# Shaping a minibinder against a Thalassospira phosphatase-domain protein

The target is a Thalassospira protein containing a tyrosine-specific protein phosphatase domain, and the sequence here may cover only part of it. The site spans its N-terminal segment, a stretch of strand and several neighbouring loops, mixing charged and hydrophobic side chains. The binder is a 66-residue minibinder with three helices. Every structure and binding outcome described here is computed, not measured.

Target sequence: MYIRAILPVTNGQKTGIIQMAVPGYDVDECGHLTMDFGRCQAALAELKRLHVRHYVCLTTLSEIGPEETGDIRDLVTRQGIKSHHLPIEDYAKPDGNFLSAWRKVSPQLQACLDAGDGVALQCLAGYGRSGTVAALLLIERGMAPDIAIETVKRISGESIESSVQLDFLLSRSAL

Starting binder: MTEKQFRRAMKLFIGNFPDLIGSGDPAVREEAERLHRIFSDRDREITPEEWQEARRFVAENRDRLR

Predicted complex (target, then binder):
């Protein structure tokens, strides 16, 4: 339900880079966001089953309030998953604050992927920001930017929602 | 509710429609995909008719996510 894509980084893996929506949220009859704890719990249990060791939250506190963000973080941590909060504004590219923190987080995610374990990337709907960061991880693993974008879009056609996000990725280079 | 809040809610709701899926109702899936494209394009103006259409879609289909 909340998982949008699983991008394996080696052949035959059943886990990898996971794009996901904010877990447990639904829409009521009036169009307002509502939290279903059971669905949230089920989504996070699925990440455990997929051997996810790192969870990267990309939503801002203005999108998902600080209390709700903390509740999700607590549930993630209770699954034994390390949680990181690296907010990106919706439809925007990663900014200088993101990139500064990313320098410390990305090596941990890459080591996790090298070990054959999963990394979850959560934004609101699970496409734009999650797809952008998924492509960034692929580029940092040595994939050419245009190929990384194509790979993410082939698995999830709605991914990488804005020209600013595409331009950000095309400007990156492999390490 | 603001337009920004409504867009966020629609993107989330429609994105959770993976697969009412295999339900044998491809018309609902096609409508969900169409609405997702409309509401995901930040630069697209949303007409009053499109707002009403999206609200009707939520009302008709929210129980399928349970």
């Amino acid at each position: 339900m909340y998982i949008r894509a699983i991008l394996p980084v080696t052949n035959g893996q059943k886990t990898g880079i996971i794009q996901m929506a904010v877990p447990g949220y639904d829409v009521d009859e009036c169009g307002h966001l509502t939290m279903d704890f059971g669905r949230c719990q089920a989504a996070l249990a699925e990440l455990k089953r997929l051997h996810v060791r790192h969870y990267v939250c990309l939503t801002t506190l203005s999108e998902i309030g600080p209390e709700e963000t903390g509740d999700i973080r607590d549930l993630v941590t209770r699954q034994g998953i390390k949680s990181h909060h690296l907010p990106i504004e919706d439809y925007a590219k990663p900014d200088g604050n993101f990139l500064s923190a990313w320098r410390k987080v990305s090596p941990q995610l890459q080591a996790c992927l090298d070990a054959g374990d999963g990394v979850a990337l959560q934004c609101l709907a699970g496409y734009g920001r999650s797809g952008t960061v998924a492509a960034l991880l692929l580029i940092e693993r040595g994939m050419a930017p245009d190929i990384a974008i194509e790979t993410v879009k082939r698995i999830s056609g709605e991914s990488i929602e804005s020209s600013v996000q595409l331009d950000f990725l095309l400007s990156r280079s492999a390490l | 509710m603001t337009e920004k809040q409504f867009r966020r809610a629609m993107k989330l709701f429609i994105g959770n429609f993976p697969d009412l899926i295999g339900s044998g109702d491809p018309a609902v899936r096609e409508e969900a995909e169409r609405l997702h494209r409309i509401f995901s394009d930040r630069d697209r103006e949303i007409t009053p008719e499109e707002w009403q259409e999206a609200r009707r879609f939520v009302a008709e289909n929210r129980d399928r996510l349970r």

Each mutant is made from, and compared with, the best design so far, which we call the reference.

## The binder's N-terminus and the edges of the site

The predicted result of Met1→Pro is better engagement of the target. Proline lies against the target's Gly31 and His32, just as methionine does. Elsewhere, binder Lys11 gains contact with target Tyr91, and binder Trp51 hydrogen-bonds to the backbone of target Glu29. A stiffer terminus may help seat the binder, though the local contacts do not explain the gain. This mutant becomes the reference.

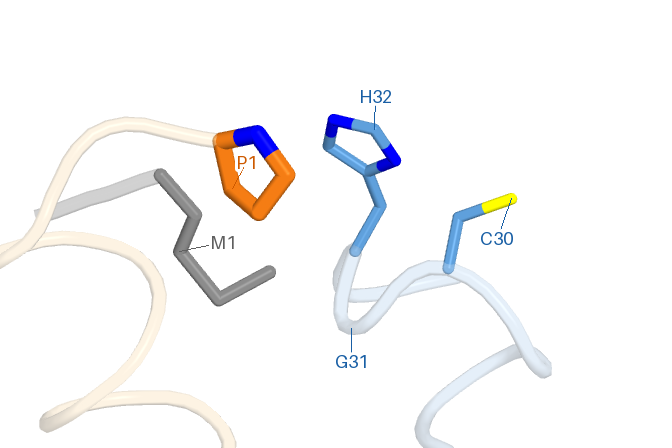
Met1→Pro beside target Cys30, Gly31 and His32, with the old side chain gray, the new one orange and target residues blue. In every panel, a dashed line is a polar contact in that particular model; a bond that most other predictions lack is treated as absent in the text.

Carrying Arg42→His, Gln52→Ile and Arg66→Ala, the binder is predicted to bind far worse than the reference. His42 still meets target Tyr91, but Ile52 cannot reproduce glutamine's hydrogen bond to the target's Glu29 backbone, and Ala66 loses the backbone bond to target Met1. Binder Trp51 and Leu12 also shed contacts. Several anchors seem to loosen together, and none of the substitutions is kept.

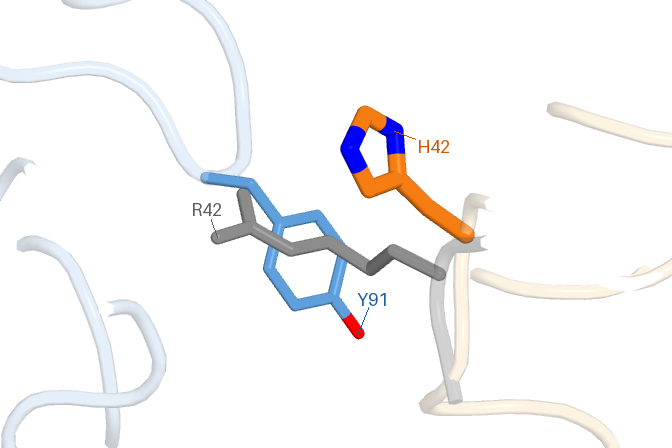
Arg42→His near target Tyr91, with the old binder laid onto the new pose.

Pro18→Val with Arg55→Phe weakens the modelled interaction. Val18 adds target Tyr127 to proline's contact with Glu158. Phe55 still covers target Asp28 and Glu29, but lacks arginine's hydrogen bonds to the Val27 and Asp28 backbone. Binder Pro1, Phe6 and Ala9 lose contacts too. A greasy ring may suit this acidic patch poorly, although its effect is not isolated. The reference stands.

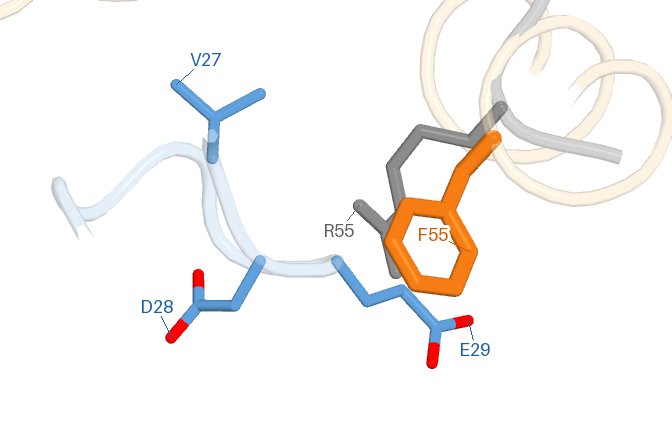
Arg55→Phe beside target Val27, Asp28 and Glu29.

## Along the first helix

The Pro18→His mutant is predicted to bind far less tightly than the reference. Proline rests against target Glu158, whereas with histidine the binder has no dependable placement, so there are no new contacts to interpret. In this background the swap is not tolerated, and proline stays.

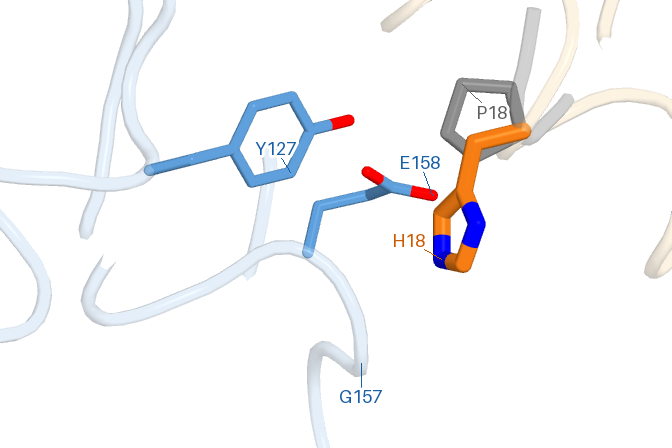
Pro18→His with target Tyr127, Gly157 and Glu158.

For Lys11→Trp with Phe13→Val, the computed outcome is a large loss, and the complex is no longer reliably defined. Lys11 forms salt bridges with target Asp90 and Glu161 while lying along Tyr91, Leu124 and Ala125, despite the nearby positive charge of Arg129. Phe13 only grazes target Val27. Exchanging that well-matched lysine for a bulky neutral ring is the likelier cause, and we keep neither substitution.

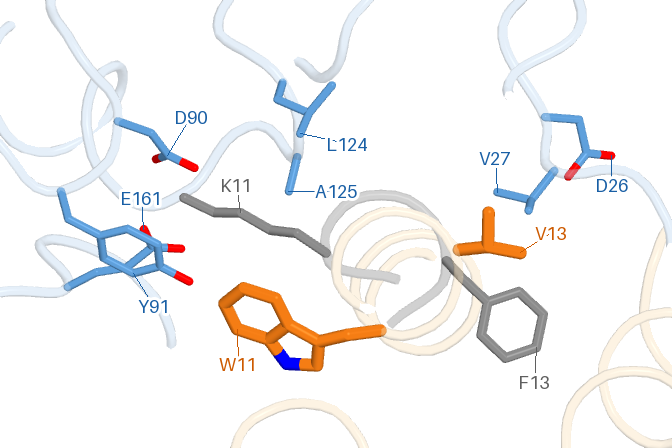
Lys11→Trp and Phe13→Val, laid onto the earlier design's pose, with target Val27, Asp90, Tyr91 and Glu161 among the residues drawn.

With Pro1→Leu, Phe6→Tyr and Ala9→Phe, the binder is expected to bind far worse, and it finds no convincing position. In the reference, Pro1 and Phe6 cover the target's Gly31 region, while Ala9 fits against Val27 and Leu33. A phenyl ring in place of that methyl group could crowd the interface, but any of the three might contribute. All are dropped.

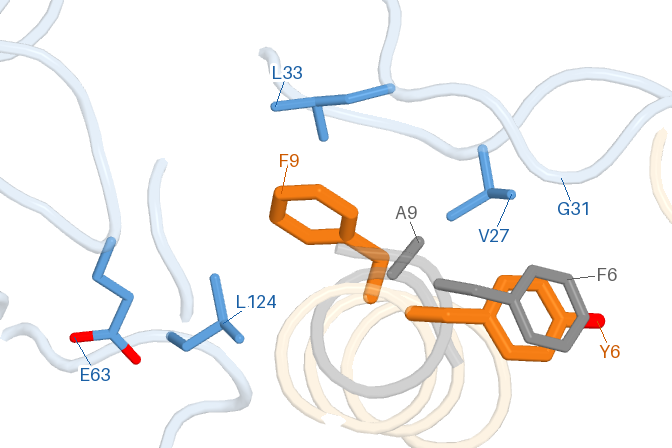
Ala9→Phe and Phe6→Tyr near target Val27, Gly31 and Leu33.

Phe6→Asn together with Gln52→Asn weakens the predicted interaction. Asn6 only skims target Gly31, whose exposed backbone offers a natural resting place for a ring. The shorter Asn52 misses the target's Glu29 backbone, and binder Trp51 loses its hydrogen bond there too. Binder Phe13 settles closer to target Val27, apparently without compensating. The reference is unchanged.

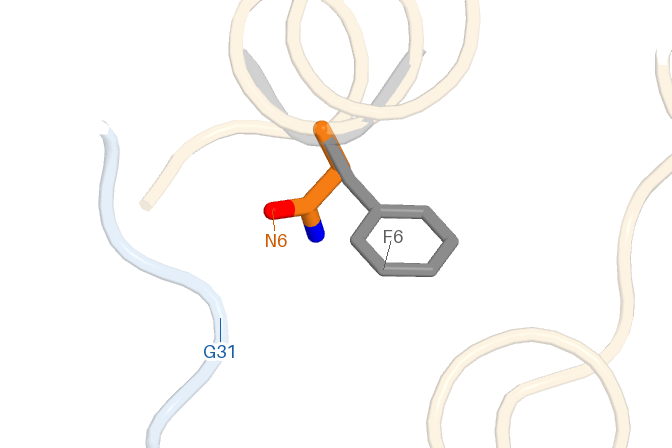
Phe6→Asn beside target Gly31.

The mutant combining Phe6→Leu and Lys11→Val binds far less tightly in the prediction, with no trustworthy arrangement of the complex. Leucine replaces the ring over target Gly31, and valine has neither the reach nor the charge to pair with target Asp90 and Glu161. This again points to Lys11, though again it is not changed alone. The pair is discarded.

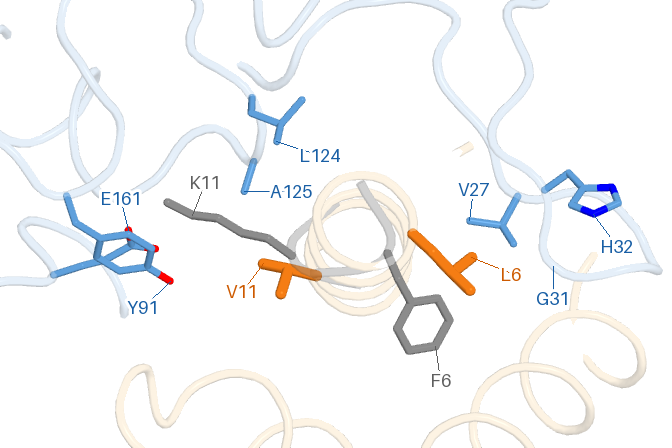
Lys11→Val and Phe6→Leu, with target Gly31, His32, Tyr91 and Glu161 among their surroundings.

Gln5→Lys, Pro18→Ser and Arg42→Gln bring a large predicted loss of engagement. The original residues respectively brush target Gly31, rest on Glu158 and lie against Tyr91. The mutant cannot be placed with any certainty, so contacts cannot tell us which substitution matters most. None goes forward.

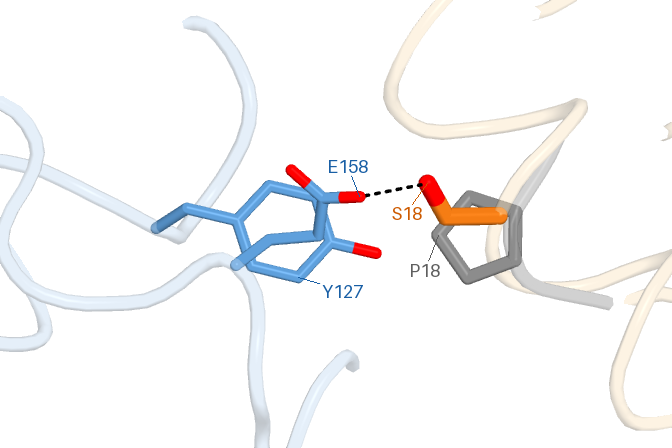
Pro18→Ser near target Tyr127 and Glu158.

Carrying Gln5→Glu and Gly15→Ala, the binder is modelled as binding worse. Glu5 gives up a faint contact with target Gly31. Gly15 hydrogen-bonds through its backbone to target Arg4 and Tyr127, whereas alanine touches Ala125 instead. The pose shifts, and although some contacts form elsewhere, binder Lys11 no longer lies against target Asp90 and Leu124. Even a methyl group may be too much where the helix approaches so closely. We keep the reference.

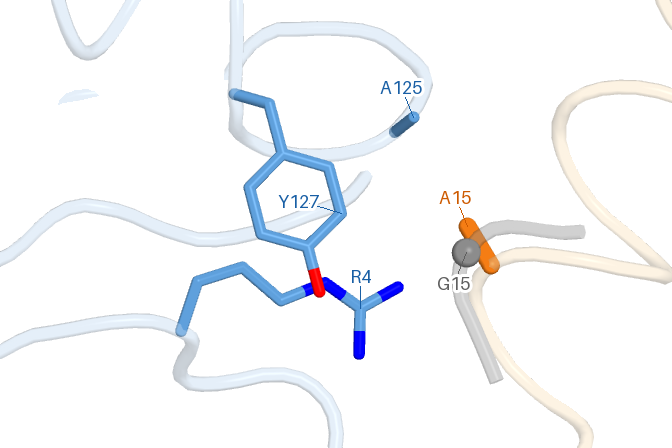
Gly15→Ala among target Arg4, Ala125 and Tyr127.

The combination of Arg8→Gln, Leu12→Phe and Phe13→Asn greatly weakens the computed interaction and leaves the binder's position unresolved. In the reference, Arg8 stretches across target Leu33, Glu63 and Leu124, Leu12 nestles against Tyr25, Asp26 and Leu33, and Phe13 just reaches Val27. Shortening the arginine, enlarging the leucine or making position 13 polar could each spoil this face of the helix. All three are set aside.

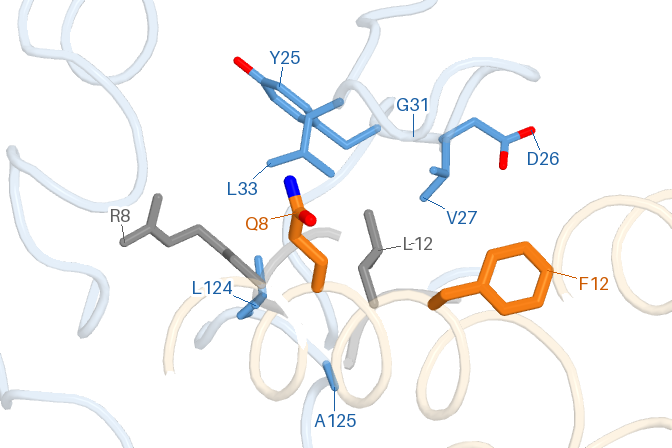
Leu12→Phe and Arg8→Gln, laid onto the earlier design's pose, near target Tyr25, Asp26, Leu33 and Leu124.

## The target's N-terminal segment and neighbouring loops

The Gln52→Lys, Leu65→Met mutant is predicted to bind more tightly than the reference. Lys52 loses glutamine's hydrogen bond to target Glu29, but Met65 makes a backbone-to-backbone bond with target Met1, where leucine has no lasting contact. Binder Asp19 gains a salt bridge with target Arg4 and binder Arg62 meets target Arg39, while binder Arg42 leaves target Tyr91. The gain may come from a better-seated tail, since the new bond does not involve methionine's side chain. Both substitutions enter the reference.

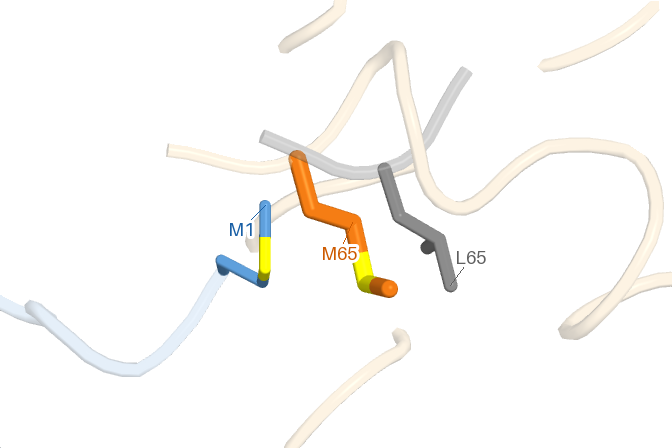
Leu65→Met beside target Met1.

Phe13→Leu with Asp19→Ala yields a predicted improvement. Leu13, like phenylalanine, only grazes target Val27, and Ala19 trades the salt bridge with target Arg4 for light contact with Arg4 and Tyr127. Binder Asn16 now hydrogen-bonds to that arginine as binder Gly15 lets go of it, and binder Leu12 gains target Asp26 and Val27. Binder Ala9 and Trp51 lose contacts. The helix seems to settle differently, and the salt bridge appears dispensable. This is the new reference.

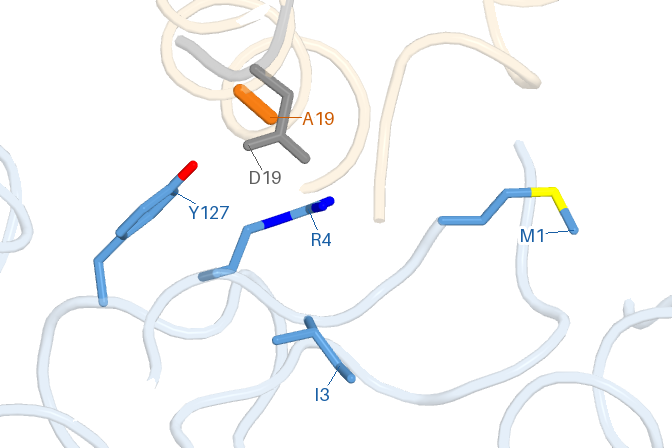
Asp19→Ala with target Met1, Ile3, Arg4 and Tyr127.

With His36→Lys, the binder is expected to bind worse. Histidine barely reaches target Glu158, and lysine forms a salt bridge with it. Binder Gly15 also regains its bond to target Arg4, but binder Phe6, Leu12 and Arg66 lose contact with target Gly31, Val27 and Ile3, respectively. The charge pair may come at the expense of fit elsewhere, so histidine stays.

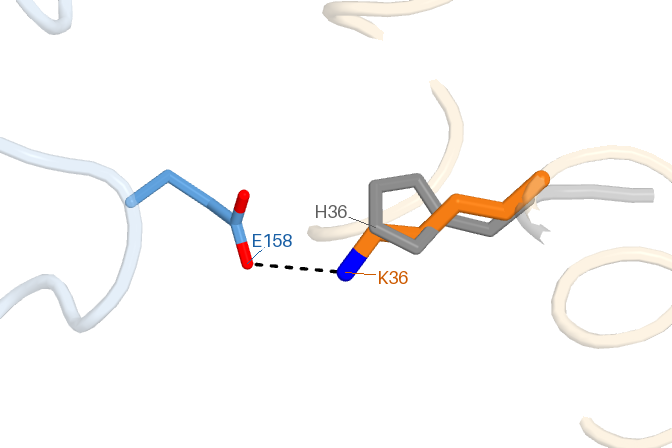
His36→Lys beside target Glu158.

Met65→Tyr weakens the modelled interaction. The backbone bond to target Met1 gives way to a glancing touch. Binder Arg66 leaves target Ile3, and binder Leu12 and Asn16 lose target Val27 and Arg4. The rigid ring probably sits less easily here than flexible methionine, which is retained.

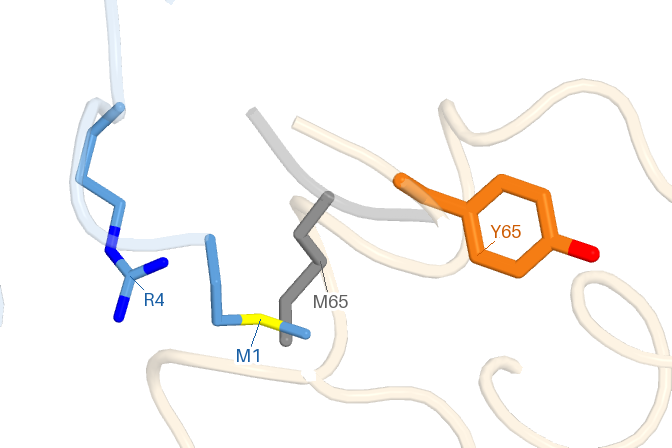
Met65→Tyr near target Met1 and Arg4.

The Met65→Arg, Arg66→Trp mutant is also predicted to bind less tightly. Arg65 forms a salt bridge with target Glu46 but approaches the like-charged Arg49, while Trp66 spreads over target Ile3, Arg4, Ala5 and Ile6. Both positions lose their backbone bonds to target Met1, and binder Lys11, Leu12 and Trp51 shed contacts. The new side-chain interactions seem a poor exchange for backbone pairing, and the reference stands.

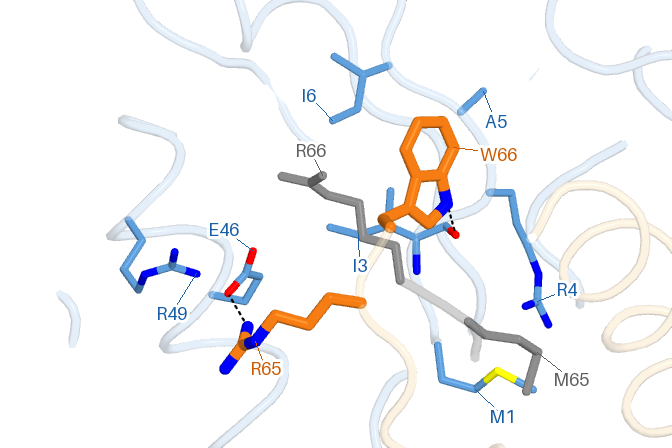
Arg66→Trp and Met65→Arg near target Met1, Ile3, Ile6, Glu46 and Arg49.

## The second helix and the flanks of the interface

The computed effect of Glu33→Ala is a loss of engagement. Neither side chain makes sustained contact with the target, so the interface offers no explanation. An effect on the binder's own fold or charge is possible, and glutamate is kept.

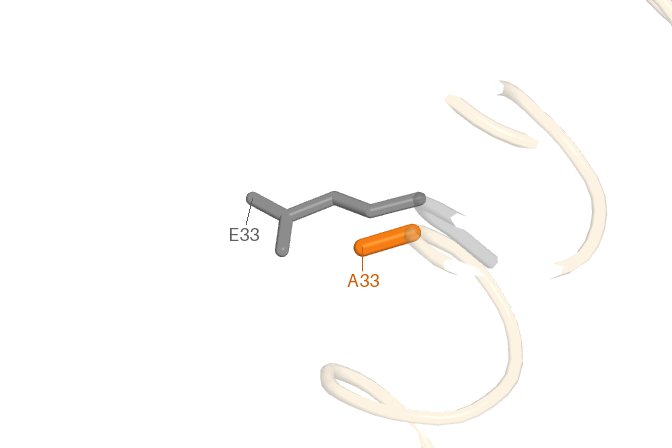
Glu33→Ala, with no target residue close enough to draw.

Carrying Met10→Arg, Pro18→His and Arg55→Ala, the binder is predicted to bind better than the reference. Position 10 stays clear of the target. His18 keeps proline's contacts with target Tyr127 and Glu158, adds Gly157 and hydrogen-bonds to the Ser156 backbone. Ala55 still touches target Asp28 and Glu29, without arginine's hydrogen bonds. Binder Phe6, Ala9 and Leu13 gain contacts along the target's strands, while binder Pro1 and Gly15 lose some.

Pro18→His alone was strongly disfavored in an earlier reference, so its value seems to depend on the accompanying or intervening substitutions. No one change can take the credit, and all three are kept.

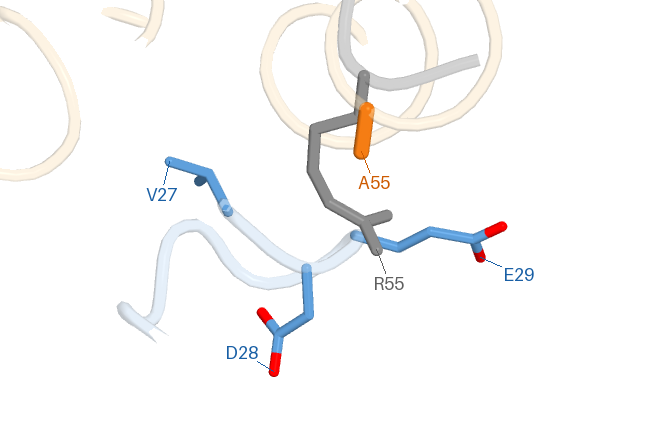
Arg55→Ala beside target Val27, Asp28 and Glu29.

## What the target asks of a binder

This last mutant is the best overall, with a confidently modelled interface and far better predicted binding than the start. It carries Met1→Pro, Met10→Arg, Phe13→Leu, Pro18→His, Asp19→Ala, Gln52→Lys, Arg55→Ala and Leu65→Met.

Final binder: PTEKQFRRARKLLIGNFHALIGSGDPAVREEAERLHRIFSDRDREITPEEWKEAARFVAENRDRMR

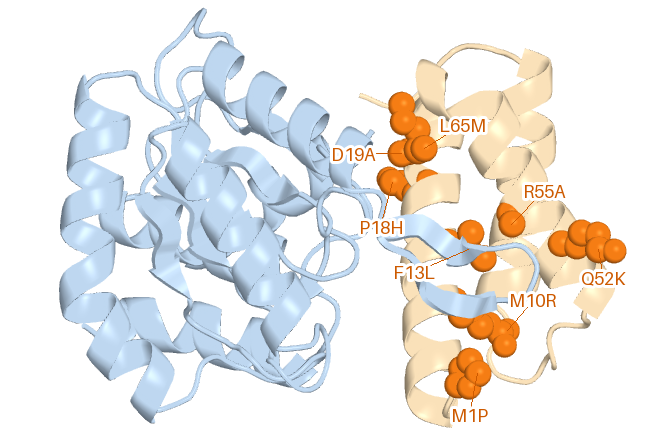
The final complex, with the target pale blue, the binder pale orange and side chains that differ from the start as orange spheres.

The predictions favor a closely fitted first helix. It presents a long cation, Lys11, to target Asp90 and Glu161, and extends Arg8 toward target Glu63 and Leu124. A ring at binder position 6 covers target Gly31 and His32, next to the rigid Pro1. Small Ala9 and aliphatic Leu12 and Leu13 surround target Val27, Gly15 leaves room for a close approach, and Asn16 hydrogen-bonds to target Arg4. Much of this rests on combined substitutions, so individual preferences remain inferences.

On the flanks, the favored design places His18 and His36 by target Glu158, Trp51 against target Val27, Cys30 and Gly31, and Arg56 and Arg62 in salt bridges with target Glu29 and Asp26. Its tail uses flexible Met65 against target Met1, while Arg66 pairs with the target's N-terminal backbone and Glu46.

The predictions argue against removing the charge at binder position 11, adding bulk at 9, 12 or 15, putting tyrosine at 65 or replacing Glu33 with alanine. They also caution against assuming that His18 transfers between backgrounds, or accepting a new salt bridge that costs backbone bonds and close packing elsewhere.